The target is a TlpA family protein disulfide reductase from Cryptobacteroides.

Target sequence: MSRVSKDIPRWIRWTVYALLTIFCLASCIKDRIPQGADLEIGERLPEFSVTMNDGSTVSTADLLGDISCIVFFHTGCPDCRKTLPLIQELYDRYGNGTARFVCISREEGAGPVAEYWSANGYTIPYSAQDDRRIYNLFATFAVPRIYLSDSGGTIRYIYSDNPLPDFNGLESAISTLLYDKSPD

Starting binder: VLSRKERLLREYQRESERIQEHFIDQVERYYRQGNLGPEELAWLARDFIEEMKRLQYEFERELYR

Predicted starting complex, target first:
């Protein structure tokens, strides 16, 4: 079982260990056989179709021909709350005719997402999914998850919550994909 | 060659470890950044609980399928 740093307050450490104990069966087998559930750089976008907040349908096929930024999130997640403003700024710069932006919620229906967008003035296109069906095509756990694909539908960059990407890193990746416009 | 039950158990154990390590890493990171308040800890704990419950449910379904 992994240890929590002793710099962390005692009551927090006890909370974490209690949760781990409730769910943990210590595994004697430490071989990490890769789960095929998390997409990797170089793989193709999974096939999906989602209904967007404006009522339109966006599918994987609709994304081909453009570079795409796909963001999985939950509005209750502090890391997502730090990341979405960066995505909004990128959308303002690149989202009208240059790159496709799609935010997809993980287990969060339209009501809470719409409220959060309105409260923060976000205009990024989103699809609220109250389950994990679309998310599970890309990853197994953690939000945010950010996938940048080239126009051919090949995933070129993946970002998660550790470390969270900064604006400059995201913009540099998008600029590279736009400039190259290359498959692979 | 592993049996079906052995493969399912190994998959469960692997994914359980990944979720636990992620949870610990997030607690550590939020703490180091000075951002581990009650609301943040509640989110991390709730997310961990829900991920483990989902995993246990999926494992049980596959085991008895």
């Amino acid at each position: 079982m992994s240890r929590v740093s002793k710099d962390i307050p005692r009551w927090i450490r006890w909370t974490v260990y209690a949760l781990l104990t409730i769910f943990c069966l210590a595994s004697c087998i430490k071989d990490r056989i890769p789960q095929g559930a998390d997409l990797e750089i170089g793989e193709r976008l999974p096939e999906f179709s989602v209904t967007m907040n404006d009522g339109s349908t966006v599918s994987t096929a609709d994304l081909l021909g453009d570079i795409s930024c796909i963001v999985f999130f939950h509005t209750g997640c502090p890391d997502c709350r730090k990341t979405l403003p960066l995505i909004q700024e990128l959308y303002d710069r690149y989202g009208n005719g240059t790159a496709r932006f799609v935010c997809i919620s993980r287990e969060e229906g339209a009501g809470p997402v719409a409220e959060y967008w309105s409260a923060n003035g976000y205009t990024i296109p989103y699809s609220a999914q109250d389950d994990r069906r679309i998310y599970n095509l890309f990853a197994t756990f953690a939000v945010p998850r950010i996938y940048l694909s080239d126009s051919g539908g090949t995933i070129r960059y993946i970002y998660s919550d550790n470390p969270l990407p900064d604006f400059n890193g995201l913009e540099s990746a998008i600029s590279t994909l736009l400039y190259d416009k290359s498959p692979d | 060659v592993l049996s079906r039950k052995e493969r399912l158990l190994r998959e469960y154990q692997r994914e359980s470890e990944r979720i636990q390590e992620h949870f610990i890493d997030q607690v550590e990171r939020y703490y180091r950044q000075g951002n581990l308040g009650p609301e943040e800890l509640a989110w991390l704990a709730r997310d961990f609980i829900e991920e483990m419950k989902r995993l246990q449910y999926e494992f049980e379904r596959e085991l008895y399928r």

All structures and effects on binding described here are a model's predictions, with nothing measured in the lab.

The first trial puts asparagine in place of both Gln26 and Arg54 of the binder, and predicted affinity rises. Asn26 keeps the hydrogen bond to target Asp161 but gives up the one to Asp79. Asn54 loses a hydrogen bond to the backbone of target Thr140, yet still rests against Arg132 without pressing one positive charge against another. That relief may help, though neither replacement is tested alone. This design becomes the template, the base for further trials.

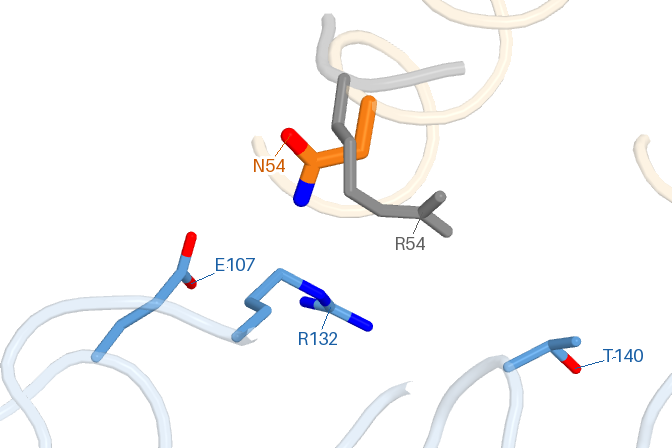
Arg54 to asparagine near target Glu107, Arg132 and Thr140, with the old side chain gray, the new one orange and target residues blue. In every panel, a dashed line is a polar contact in that particular model; the discussion ignores those that don't recur across predictions.

Aspartate in place of Glu50, valine in place of Glu58 and glutamate in place of Arg61 are together expected to enhance affinity. The contacts don't explain why: Asp50 sits near the similarly charged target Glu107, Val58 only grazes Asn136, and position 61 makes no lasting contact. All three join the template.

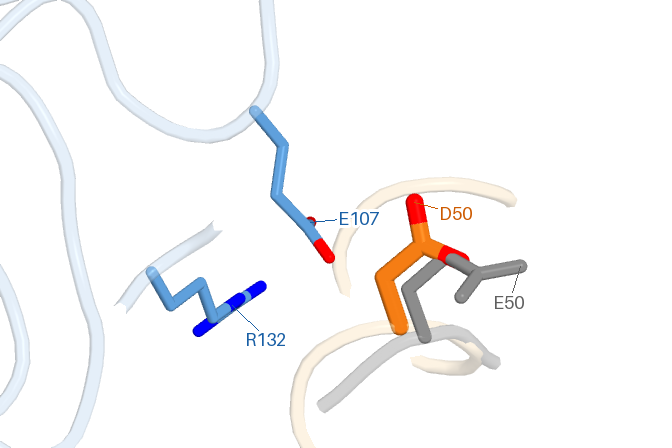
Glu50 to aspartate, with target Glu107 and Arg132.

With tryptophan in place of Arg10, tyrosine in place of Glu21 and methionine in place of His22, predicted affinity falls sharply. Neither new aromatic engages the target. His22 lay against target Phe141, Ala142 and Asp161 and hydrogen-bonded to the aspartate, whereas methionine keeps only Phe141 and the binder shifts. Losing that polar anchor is the likeliest cause. The template stands.

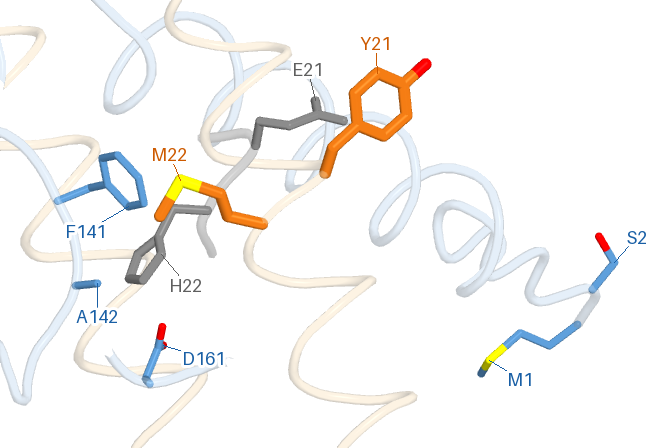
His22 to methionine and Glu21 to tyrosine, with target Met1, Ser2, Phe141, Ala142 and Asp161.

Next come aspartate in place of Glu21, phenylalanine in place of Leu41 and lysine in place of Ala45, a set predicted to be neutral. Asp21 forms a salt bridge with target Arg3, Phe41 extends its reach from Trp11 and Ile12 to Thr15 and Val16, and Lys45 leans on Leu19. The extra contacts bring no evident gain and are not kept.

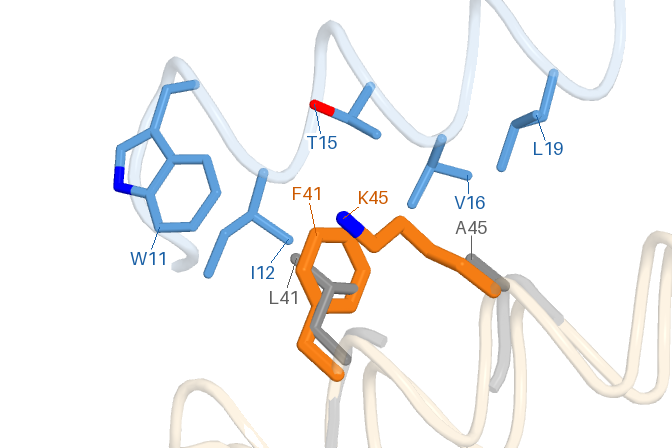
Leu41 to phenylalanine and Ala45 to lysine, with target Trp11, Ile12, Thr15, Val16 and Leu19.

Leucine in place of Glu17, tyrosine in place of Phe23 and methionine in place of Glu40 are computed to be unfavorable. Leu17 merely brushes target Ile29, Tyr23 retains the contacts with Val16 and Leu19, and Met40 settles against Pro78. Meanwhile, binder Tyr30 and Trp43 lose their packing against target Asp79 and Val143 respectively, which may be the cost. The set is dropped.

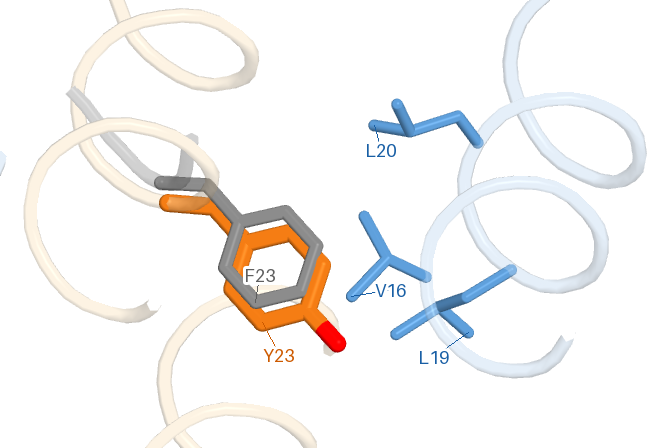
Phe23 to tyrosine, with target Val16, Leu19 and Leu20.

Threonine in place of Gln20, glutamine in place of Glu21 and glutamate in place of Asp50 leave predicted affinity about level. Although the binder shifts, position 20 still touches target Leu20, Gln21 hardly reaches Ser2, and position 50 remains an acid beside Glu107. The template stays.

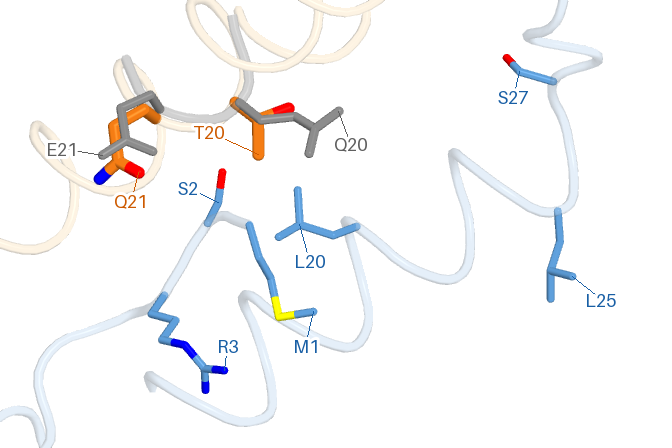
Gln20 to threonine and Glu21 to glutamine, with target residues including Ser2 and Leu20.

Predicted affinity decreases with arginine in place of Gln20, leucine in place of Glu21 and methionine in place of Glu51. Arg20 keeps the contact with target Leu20, and Leu21 finds no partner. Glu51 made a salt bridge with target Arg106 and a hydrogen bond to the Ala142 backbone, while methionine preserves only the packing against Phe141. A greasy side chain may suit this polar spot poorly. None is adopted.

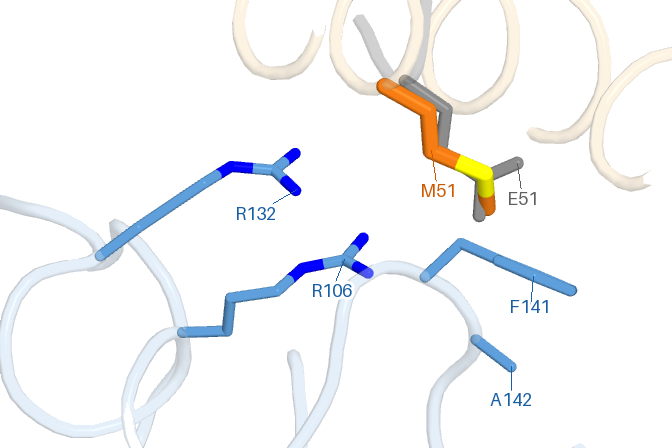
Glu51 to methionine, with target Arg106, Arg132, Phe141 and Ala142.

Methionine in place of Glu51 returns alongside arginine in place of Glu28, and the pair is expected to reduce affinity. Met51 again sheds the polar contacts. Arg28 abandons glutamate's contacts with target Val4, Ser5 and Ile8, including a backbone hydrogen bond, and the binder moves. Either replacement could be responsible, and both are discarded.

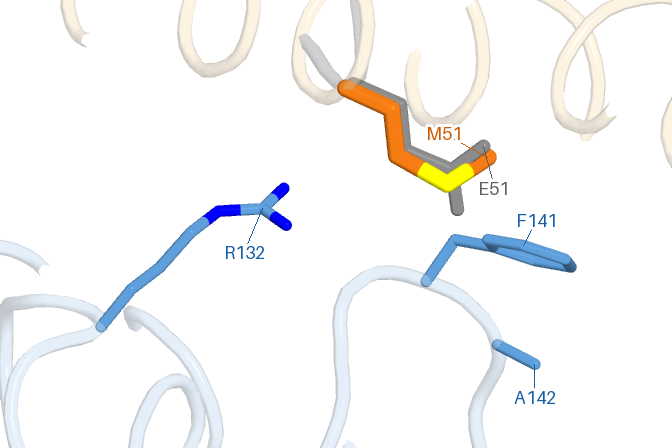
Glu51 to methionine near target Arg132, Phe141 and Ala142, with the old binder overlaid on the new pose.

Lysine in place of Asn26 with tyrosine in place of Glu40 is predicted to be deleterious. Lys26 turns the hydrogen bond with target Asp161 into a salt bridge, and Tyr40 packs against Pro78, which glutamate only skimmed. Both look attractive, so the contacts leave this result unexplained. The template is unchanged.

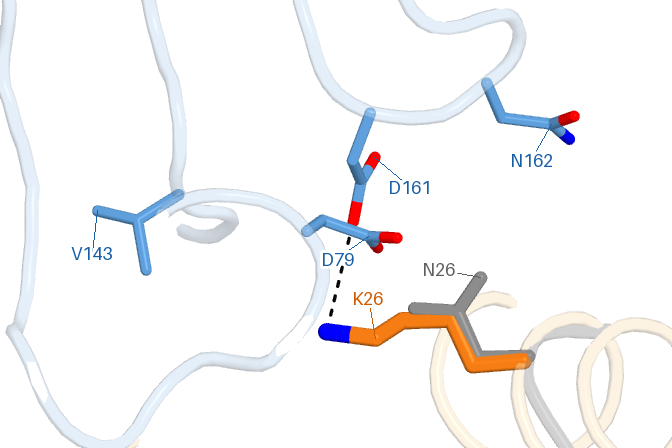
Asn26 to lysine, with target Asp79, Val143, Asp161 and Asn162.

When lysine goes in place of both Glu40 and Leu41, and histidine in place of Asp50, predicted affinity falls. Lys40 rests on target Pro78 and His50 removes the like-charge pairing with Glu107, but Lys41 lets go of Trp11 and Ile12 as the binder shifts. Since phenylalanine was tolerated at 41, that patch probably prefers a hydrophobic partner. These replacements are left behind.

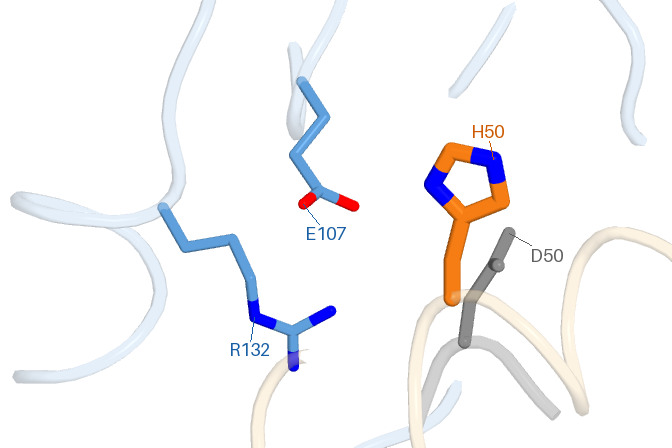
Asp50 to histidine, with target Glu107 and Arg132.

Tryptophan in place of Gln20, aspartate in place of Glu21 and valine in place of Tyr30 are computed to be strongly unfavorable. Trp20 leaves target Leu20 and just grazes Tyr17, while Asp21 has no partner. Tyr30 covered target Pro78 and Asp79 and hydrogen-bonded to the latter. Valine, short and nonpolar, does neither, which plausibly explains much of the drop. The template holds.

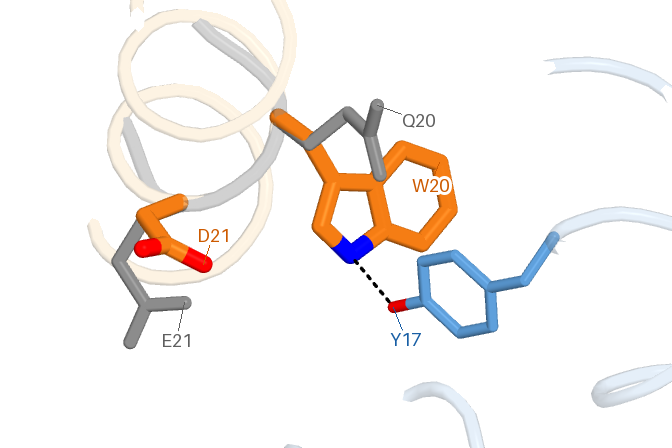
Gln20 to tryptophan and Glu21 to aspartate near target Tyr17, with the old binder overlaid on the new pose.

Predicted affinity decreases with aspartate in place of Glu17, glutamine in place of Asn26 and methionine in place of Phe48. Asp17 loses a faint contact with target Ser27. Gln26 regains its hydrogen bond to Asp79, but binder Arg29 again leaves target Asn162 and nears the positive Lys82, reversing changes that came with the first trial. Met48 keeps target Leu20 while losing Leu19 and Phe23. Either the longer amide or the missing ring could matter, and nothing is carried forward.

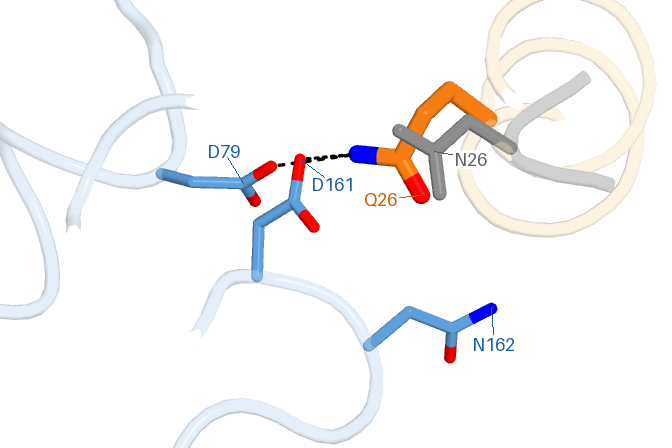
Asn26 to glutamine, with target Asp79, Asp161 and Asn162.

Glutamine in place of both Glu15 and Met52, with serine in place of Glu51, is predicted to be beneficial. Gln15 remains at the fringe, near target Gly36 and Thr140, and Gln52 releases target Phe23. As the binder shifts, Ser51 trades glutamate's contacts with Arg106, Phe141 and Ala142 for a hydrogen bond to Arg132. The Arg106 salt bridge thus appears dispensable here, and a small polar group may fit better, though the credit can't be divided. This is the new template.

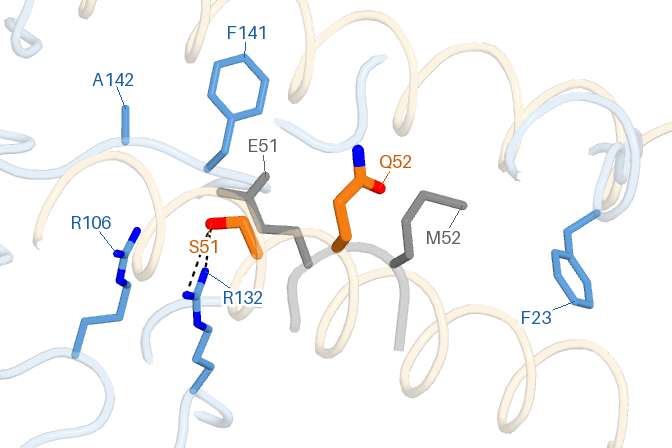
Glu51 to serine and Met52 to glutamine, with target Phe23, Arg106, Arg132, Phe141 and Ala142.

Glutamine in place of Leu8, isoleucine in place of Glu11 and methionine in place of Arg18 make little difference to predicted affinity. Positions 8 and 11 scarcely meet the target. Met18 forfeits the salt bridge to target Asp38 but stays against Phe141, so either the packing matters more or new contacts elsewhere compensate. The template keeps Arg18 and the other two residues.

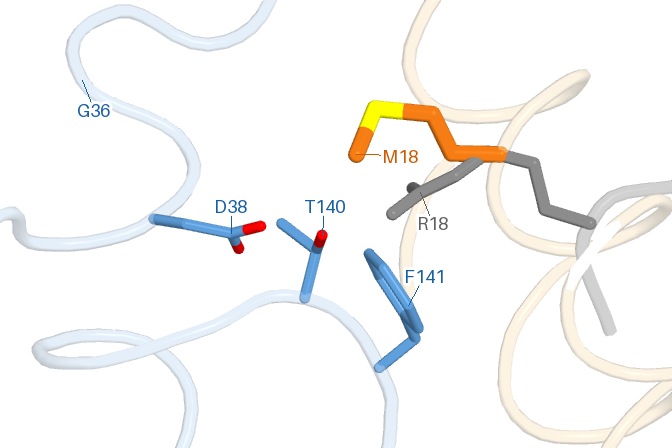
Arg18 to methionine, with target Gly36, Asp38, Thr140 and Phe141.

Isoleucine in place of Leu9 and glutamate in place of Asn54 are computed to be neutral. Position 9 stays clear of the target. Like asparagine, Glu54 lies against target Arg132 and hydrogen-bonds to Asn136, but its charge near Glu107 may cancel any benefit. Neither is retained.

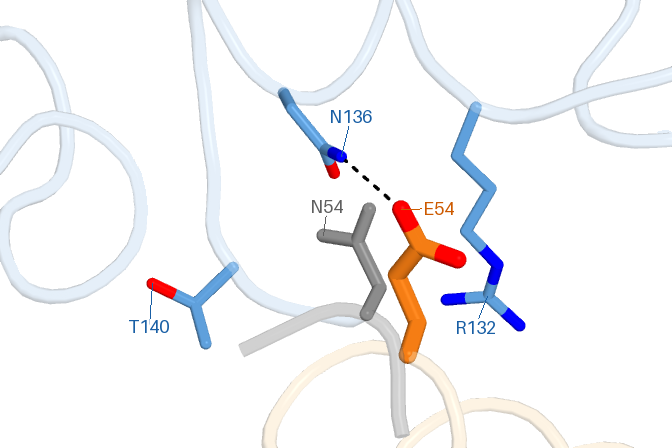
Asn54 to glutamate, with target Arg132, Asn136 and Thr140.

Predicted affinity holds steady with aspartate in place of Glu11 and glutamine in place of Asp25. Asp11 loses a glancing contact with target Gln35, and Gln25 keeps one with Asn162. Both positions seem peripheral, and the template remains.

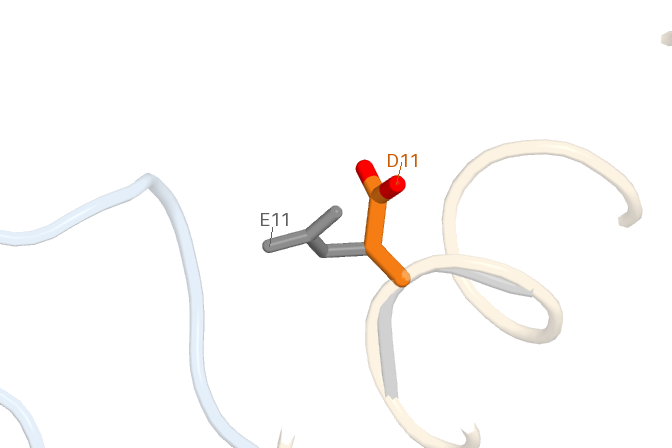
Glu11 to aspartate, with the old binder overlaid on the new pose and no target residue close enough to draw.

Methionine in place of Leu8, glutamate in place of Tyr30 and tyrosine in place of Ser51 are expected to reduce affinity greatly. Met8 makes no contact. Glu30 still touches target Pro78 and gains a salt bridge with Lys82, but faces Asp79 with a like charge instead of a hydrogen bond. Tyr51 swaps the bond to Arg132 for packing against Thr140 and Phe141, perhaps crowding the site, since binder Ile19 loses Phe141 and His22 loses Ala142. The set is not kept.

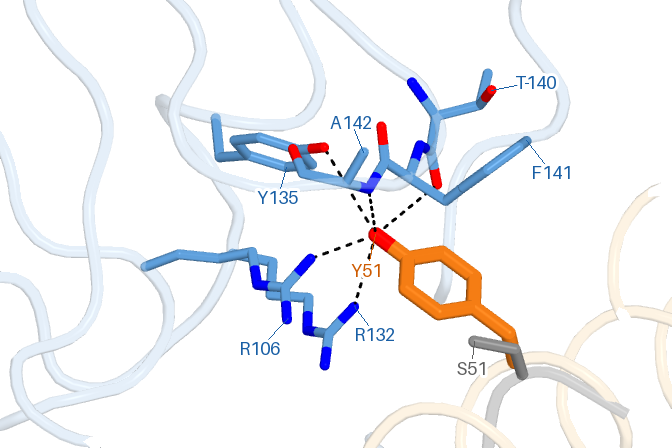
Ser51 to tyrosine near target residues including Arg132, Thr140 and Phe141, with the old binder overlaid on the new pose.

The best design overall is therefore the template carrying Gln15, Asn26, Asp50, Ser51, Gln52, Asn54, Val58 and Glu61. Its interface is modelled with confidence, and its predicted affinity is far above that of the starting binder.

Final binder: VLSRKERLLREYQRQSERIQEHFIDNVERYYRQGNLGPEELAWLARDFIDSQKNLQYVFEEELYR

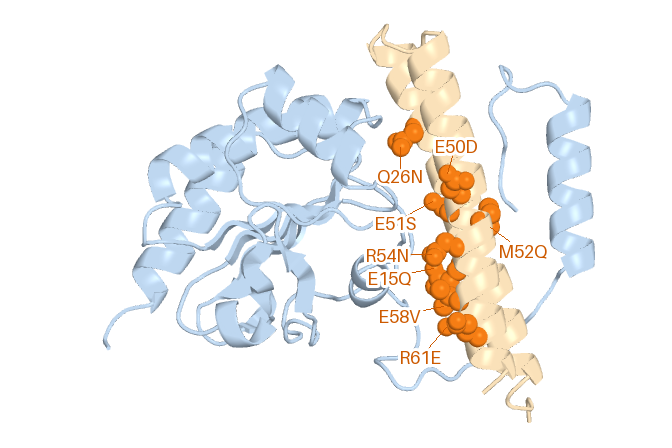
The final complex, with the target pale blue, the binder pale orange and side chains that differ from the start as orange spheres.

Bearing in mind that every trial changed several residues, the predictions favor rings that both pack and hydrogen-bond: binder His22 against target Phe141, Ala142 and Asp161, and Tyr30 against Pro78 and Asp79. Every large predicted loss involved replacing one of them. Around these, binder Arg18 and Ile19 cover target Phe141, and Trp43 lies across His74, Gly76 to Pro78 and Val143. Binder Arg29 and Asp47 pair with target Asp79 and Arg106, although Ile19, Arg29, Trp43 and Asp47 were never varied.

Elsewhere the predictions favor compact polar side chains on the binder: asparagine at 26 for target Asp161, serine at 51 for Arg132, and asparagine or glutamate at 54 for Arg132 and Asn136. They argue against a positive charge at 54, an acid at 30, methionine or tyrosine at 51, longer residues at 26, and giving up the hydrophobic Leu41 or Phe48 for lysine or methionine respectively. Added salt bridges or extra packing against target Pro78 are no guarantee of higher predicted affinity.